A tyrosine marks one end of the site on this target, a protein with a pectinesterase inhibitor domain from the IRL clade of legumes. Beyond its ring lies a mostly helical surface rich in acidic side chains.

Target sequence: MAVEKSTKAQNYLKNLVNKYPSSKALKECSTYSYDACVSNFKVSLAELDEDRESASYDAFVAGDEPNRCDSLLAGEKKVNDSSISSLNDEMKFLSHVAVLVIARLPQ

Starting minibinder, 75 residues: MSEEEKKQERIKELFNTILESVRIQLKRQIDAGFPEELIQAFKDRIEELKAGGPENNVKPLRELHHALIAAWRAA

Folding the sequences together gives this model.
Amino acid sequence: MAVEKSTKAQNYLKNLVNKYPSSKALKECSTYSYDACVSNFKVSLAELDEDRESASYDAFVAGDEPNRCDSLLAGEKKVNDSSISSLNDEMKFLSHVAVLVIARLPQ
Amino acid sequence: MSEEEKKQERIKELFNTILESVRIQLKRQIDAGFPEELIQAFKDRIEELKAGGPENNVKPLRELHHALIAAWRAA
């Protein structure tokens, strides 16, 4: 479940902020970016039966947030933790899978 | 619970779920320093849709949600 996995990833990132309290990029990832990622997965699920096209779009844009997180951390270069890029890759994968699954649902 | 009551609860839940995502997106745009005129337009529309209630305003609220996402992506 994308909502469950994205929520767990966000919690991990929030705990990691304590290790890198000066990283503005990690703070943005763990709050603004992952709040948006989780919320877009939730909206996609909630609207799936009502509007399949919107559900697909919302699942798709949820994947933008881990991409933005990777870019922020790479530019800042204050955090050295390979688990972050792995979590972000997993969220991108879940976004792609969700779009594909939605496309195959009967209308 | 009747089938109509179940339908109205689902509509209300969908509206509130979208509204939460709208609020998350708006907050990040405010904190990122988006133009005040744009932010105020989004706020005004949110209040208008809330005042109209969930029964008829899911679609307009979804459109607002996607407008917020589009504004973020364009920046």

Every structure here is predicted, and every outcome comes from scoring those models, with nothing measured. Each variant mutates the binder, starting from the best design so far.

## Position 45

Q: What does changing arginine 45 to lysine, in helix 2, do?

A: The predicted effect is positive, and the mutation is kept. Neither side chain holds a steady contact with the target, so the contacts do not explain the gain.

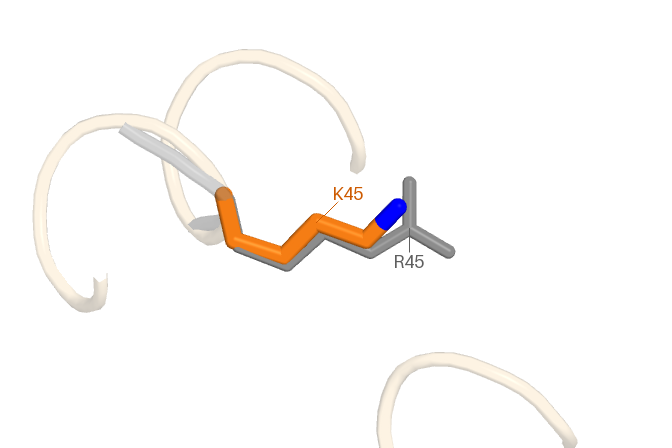
Arginine 45 to lysine, with the old side chain gray, the new one orange, and no target residue near enough to appear in blue. Dashes in these pictures mark polar contacts in a single prediction; the text counts only contacts that most of the models share.

## Position 73

Q: How does arginine 73 to glutamate, in helix 3, fare?

A: It is predicted to be tolerated, scoring about the same, and is not kept. A salt bridge with target Asp64 gives way to neighboring negative charges, and binder Ile69 loses its packing against target Val61. The contacts do not explain why this costs so little.

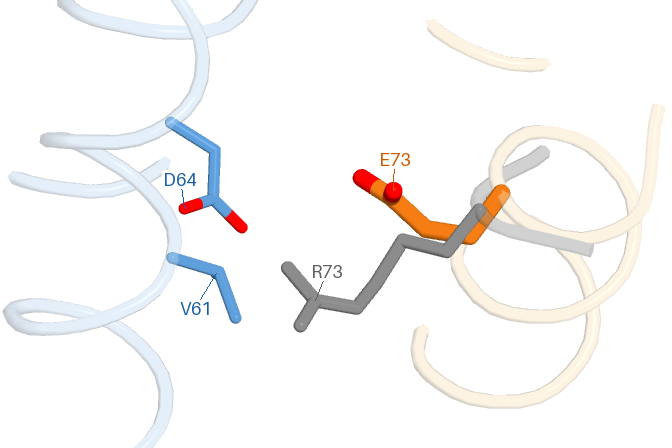
Arginine 73 to glutamate, with target Val61 and Asp64.

## Position 66

Q: What follows from histidine 66 to glutamine, in helix 3?

A: The variant is far inferior by the score and is dropped. Histidine rests against target Tyr57 and hydrogen-bonds to Asp58, whereas glutamine bonds to target Ser54. Binder Ser21 also loses its bond to target Asn40. Extra packing by binder Arg62 apparently cannot compensate.

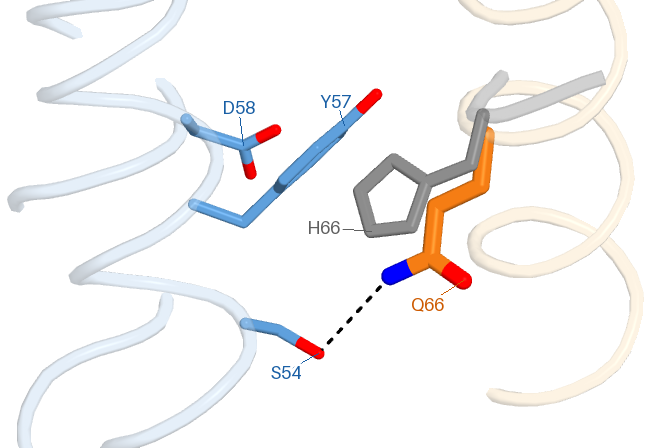
Histidine 66 to glutamine, with target Ser54, Tyr57 and Asp58.

## Positions 21 and 73

Q: What if serine 21 to alanine, in helix 1, accompanies arginine 73 to lysine?

A: The pair outperforms the best design so far in silico, and both carry forward. Alanine gives up serine's hydrogen bonds to target Ser39 and Asn40, lysine preserves the salt bridge with target Asp64, and binder His65 stops packing against target Val43. These contacts offer no clear explanation, and neither mutation can be credited alone.

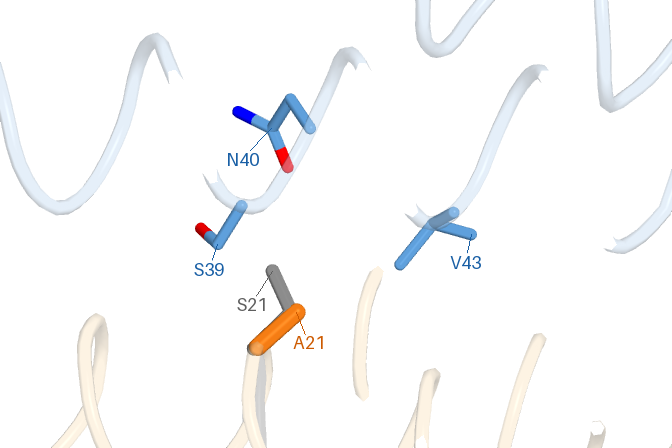
Serine 21 to alanine, with target Ser39, Asn40 and Val43.

## Positions 62 and 69

Q: How do arginine 62 to asparagine and isoleucine 69 to tryptophan, both in helix 3, fare together?

A: They are predicted to destabilize the complex greatly and are discarded. Asparagine replaces salt bridges to target Glu47 and Asp51 with hydrogen bonds to Glu47 and Ser54. Where isoleucine only grazes the target, tryptophan presses against its Ala36, Val61 and Glu65. Lost charge, added bulk or both could be responsible.

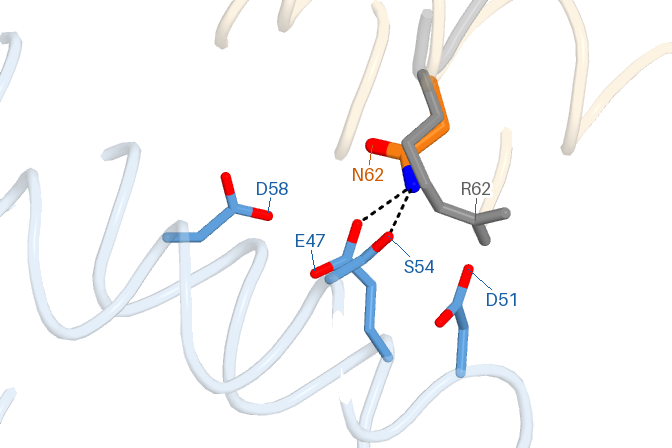
Arginine 62 to asparagine, with target Glu47, Asp51, Ser54 and Asp58.

## Position 20

Q: What is the effect of glutamate 20 to arginine, in helix 1?

A: The predicted effect is negative, so glutamate stays. It lightly brushes target Lys42, while arginine finds no lasting partner. Reversing the charge may remove a loose attraction to that lysine.

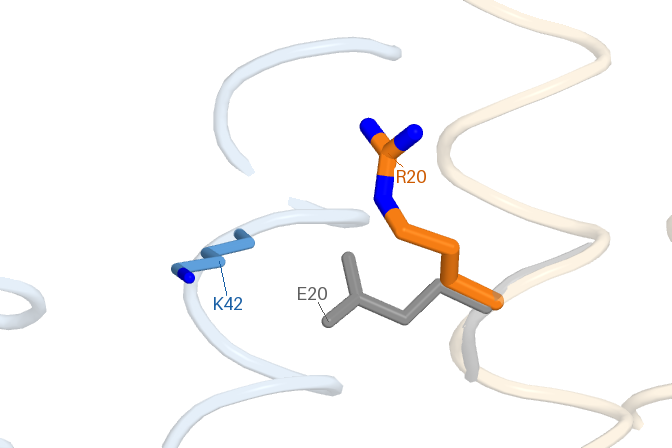
Glutamate 20 to arginine, with target Lys42.

## Position 72

Q: What happens with tryptophan 72 to glutamate, near the end of helix 3?

A: This variant underperforms badly in silico and is set aside. Tryptophan lies against target Arg68, which glutamate hardly reaches, although binder Arg28 now packs there. A broad aromatic ring probably suits the target arginine's flat, charged group better than a short acid does.

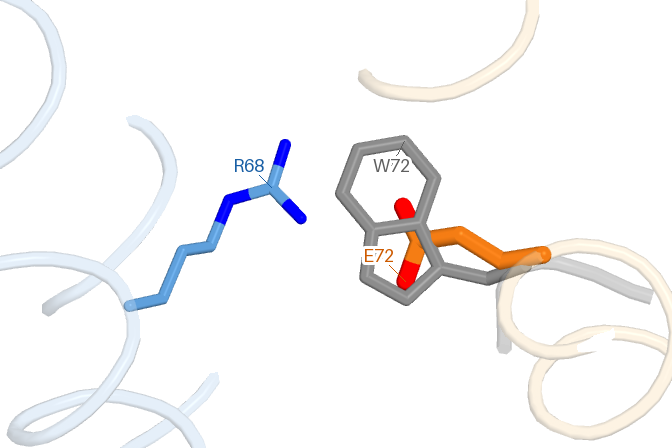
Tryptophan 72 to glutamate, with target Arg68.

## Positions 27 and 65

Q: What comes of pairing lysine 27 to leucine, in helix 1, with histidine 65 to tyrosine, in helix 3?

A: The combination is predicted to be highly damaging, and neither is kept. Beforehand, the lysine leans on target Tyr32 and the histidine hydrogen-bonds to target Asn40. Afterward, the binder cannot be placed reliably, so its contacts are unknown, as is each mutation's share of the loss.

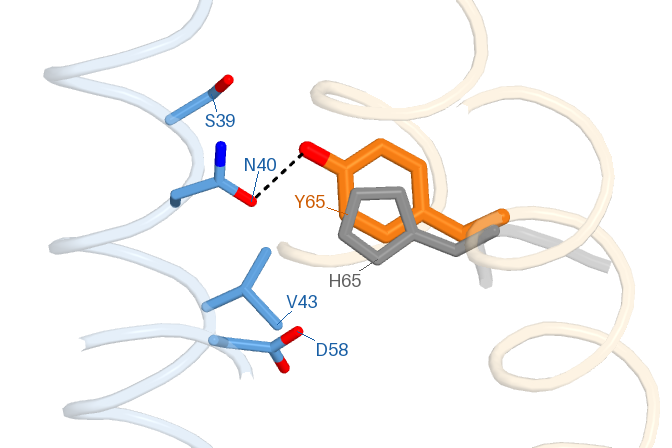
Histidine 65 to tyrosine, with target Ser39, Asn40, Val43 and Asp58.

## Position 31

Q: How does aspartate 31 to isoleucine, in helix 1, compare?

A: By the score it is far inferior, and aspartate remains. Both side chains pack against target Tyr32, but only aspartate hydrogen-bonds to it. Binder Arg28 also loses its packing on that ring. The tyrosine seems to need a polar partner here.

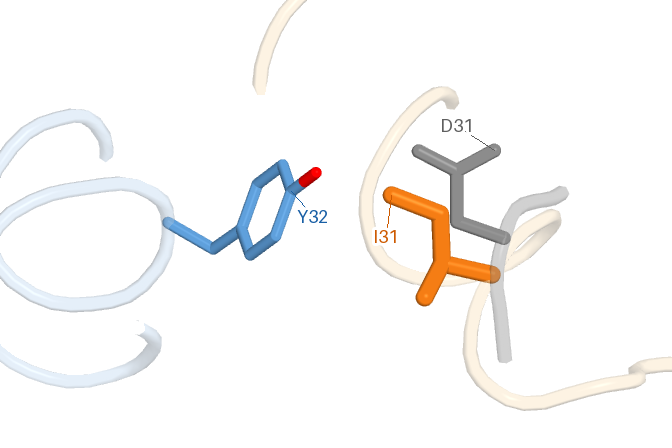
Aspartate 31 to isoleucine, with target Tyr32.

## Position 27

Q: What does lysine 27 to phenylalanine do?

A: It underperforms in silico and is dropped. Lysine lies along target Tyr32, while phenylalanine makes no stable contact. A flexible chain may reach the tyrosine where a rigid ring cannot.

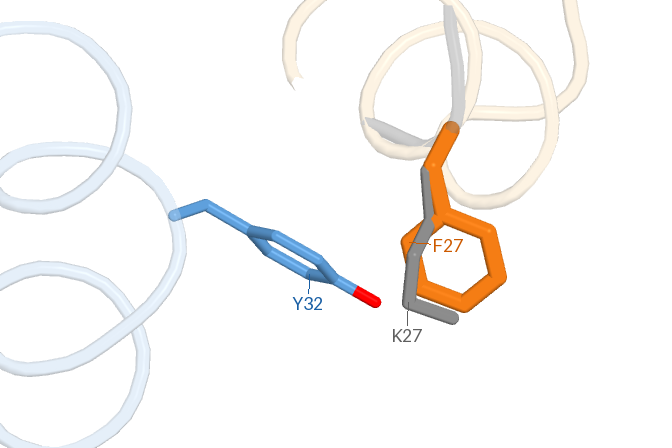
Lysine 27 to phenylalanine, with target Tyr32.

## Position 62

Q: What does arginine 62 to asparagine do on its own?

A: It is predicted to destabilize the complex, so arginine stays. Hydrogen bonds to target Glu47 and Ser54 again replace the salt bridges, suggesting that this acidic patch prefers a positive charge. The loss is smaller than in the earlier pair, which implies that tryptophan at binder position 69 adds harm there.

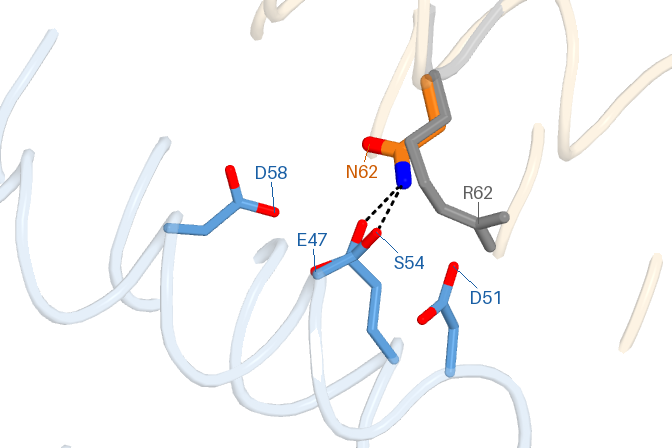
Arginine 62 to asparagine, with target Glu47, Asp51, Ser54 and Asp58.

## Position 66

Q: How about histidine 66 to arginine?

A: The predicted effect is negative, and histidine is retained. Arginine still packs against target Tyr57 but bonds to Ser54 instead of Asp58, while binder Arg62 shifts its packing from target Asp51 to Ser54. Keeping the tyrosine contact may be why arginine costs less than glutamine.

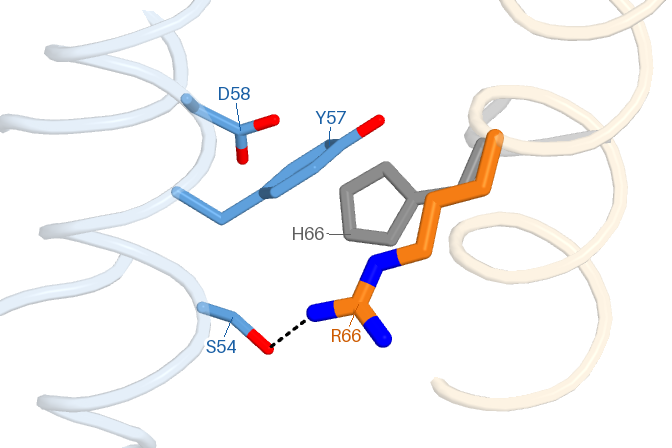
Histidine 66 to arginine, with target Ser54, Tyr57 and Asp58.

## Position 62

Q: Where does arginine 62 to histidine lead?

A: The result is far inferior by the score and is discarded. Histidine touches and hydrogen-bonds to target Glu47 but leaves Asp51 behind. Like asparagine, it probably lacks the reach and charge to span both acids, though the contacts do not explain its larger penalty.

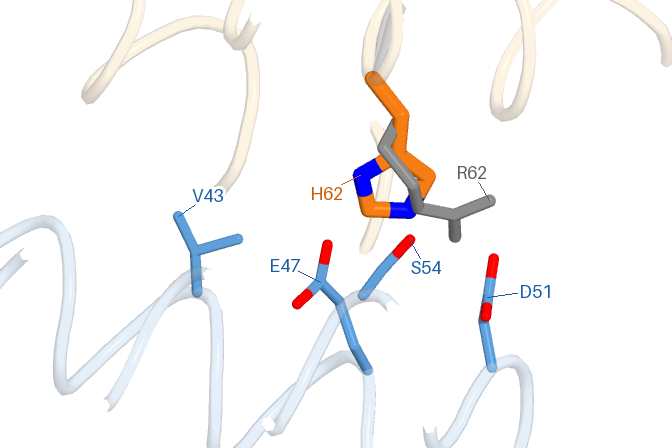
Arginine 62 to histidine, with target Val43, Glu47, Asp51 and Ser54.

## Position 28

Q: What results from arginine 28 to glutamate, in helix 1?

A: It is predicted to be severely damaging and is not kept. Arginine rests on target Tyr32 and forms a salt bridge with Glu65, despite the target's positive Arg68 nearby. The variant has no dependable modelled arrangement, so repulsion from Glu65 is only a plausible guess.

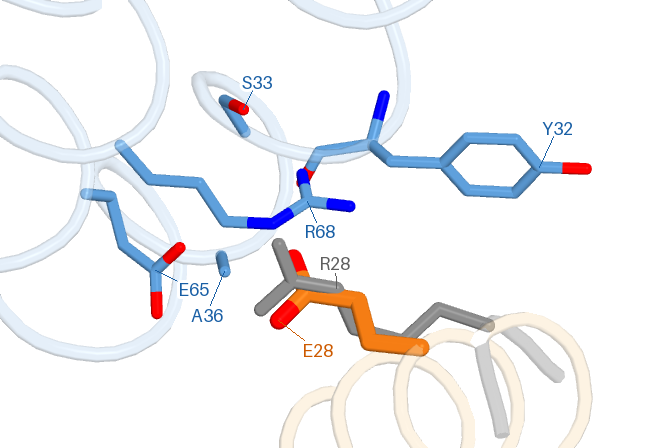
Arginine 28 to glutamate, with target residues including Tyr32, Glu65 and Arg68.

## Position 28

Q: And arginine 28 to tyrosine?

A: In silico it underperforms by a wide margin, and arginine stays. The binder's placement is again uncertain. A neutral ring cannot form the salt bridge with target Glu65, which may account for part of the loss.

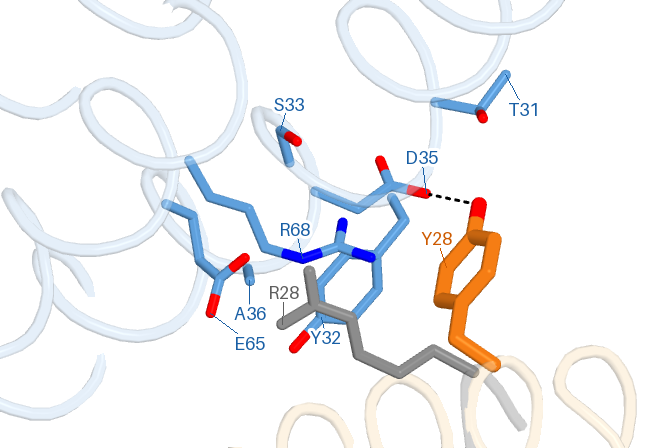
Arginine 28 to tyrosine, with target residues including Tyr32, Asp35 and Glu65.

## Position 28

Q: How does arginine 28 to lysine fare?

A: It is inferior by the score and is dropped. Lysine keeps both the packing on target Tyr32 and the bridge to Glu65, which probably makes it less costly than glutamate or tyrosine. The contacts do not show why arginine still leads, though its flat tip may fit the ring better.

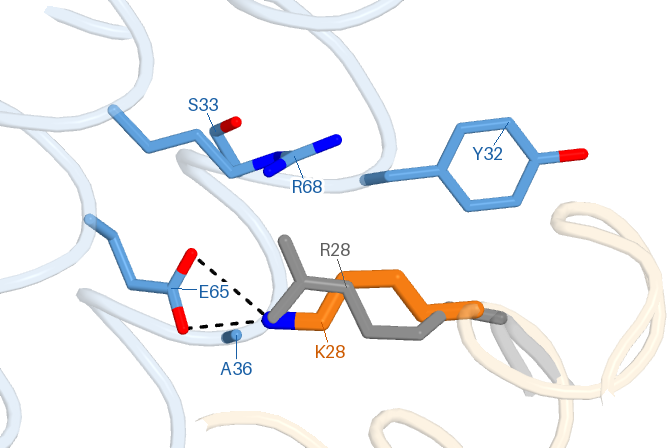
Arginine 28 to lysine, with target residues including Tyr32, Glu65 and Arg68.

## Positions 24 and 28

Q: What if isoleucine 24 to phenylalanine joins arginine 28 to methionine in helix 1?

A: The predicted effect is strongly negative, and both are discarded. Isoleucine originally sits against target Asp35, but the variant yields no trustworthy model of the interface. Losing the positive charge at binder position 28 fits the earlier pattern, although the larger phenylalanine could also contribute.

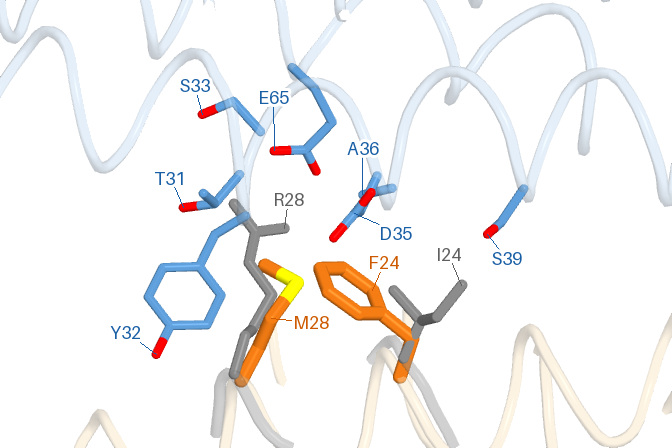
Isoleucine 24 to phenylalanine and arginine 28 to methionine, with target residues including Tyr32, Asp35 and Glu65.

## Position 25

Q: What does glutamine 25 to lysine, in helix 1, do?

A: It is predicted to stabilize the complex and is kept. Glutamine only skims target Ala36, whereas lysine packs against it and hydrogen-bonds to target Ser39 and Asn40. Binder His65 loses its own bond to Asn40, but lysine's longer reach appears to outweigh that.

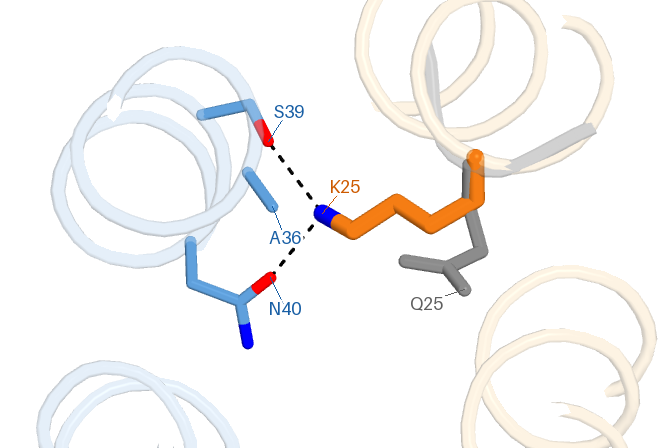
Glutamine 25 to lysine, with target Ala36, Ser39 and Asn40.

## What the target wants

The best design overall combines serine 21 to alanine, glutamine 25 to lysine, arginine 45 to lysine and arginine 73 to lysine. It is far superior to the start by the score, and its interface is predicted with confidence.

Final sequence: MSEEEKKQERIKELFNTILEAVRIKLKRQIDAGFPEELIQAFKDKIEELKAGGPENNVKPLRELHHALIAAWKAA

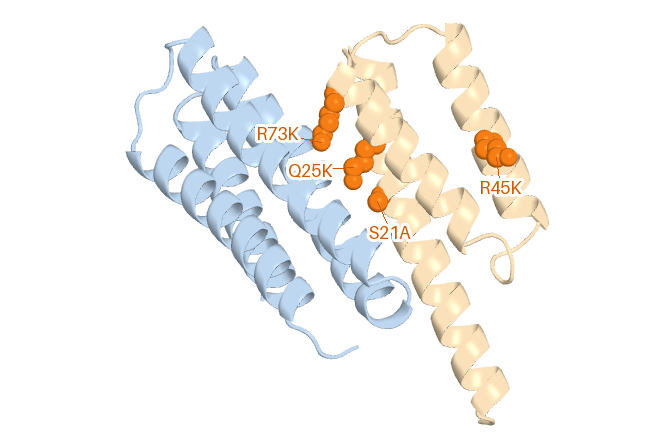
The final complex, with the target pale blue, the binder pale orange and side chains that differ from the start as orange spheres.

The predictions favor long, positive side chains facing the target's acids: binder Arg62 against target Glu47, Glu50 and Asp51, and binder Arg28 against target Glu65 and Tyr32. They favor hydrogen bonding combined with packing, as binder Asp31 provides at target Tyr32, binder His66 at target Tyr57 and Asp58, and binder Lys25 at target Ala36, Ser39 and Asn40. Opposite target Arg68, they prefer the aromatic ring of binder Trp72 to an acid.

Binder Leu14, Thr17, Ile18 and Ile24 add largely nonpolar packing, though none is varied alone. Binder Lys73 pairs with target Asp64, but its position seems more forgiving.

In the binder, the predictions argue against replacing Arg28, Arg62 or His66, removing the hydrogen bond at position 31, reversing the charge at 20, or placing bulky rings at 27 or, probably, 69.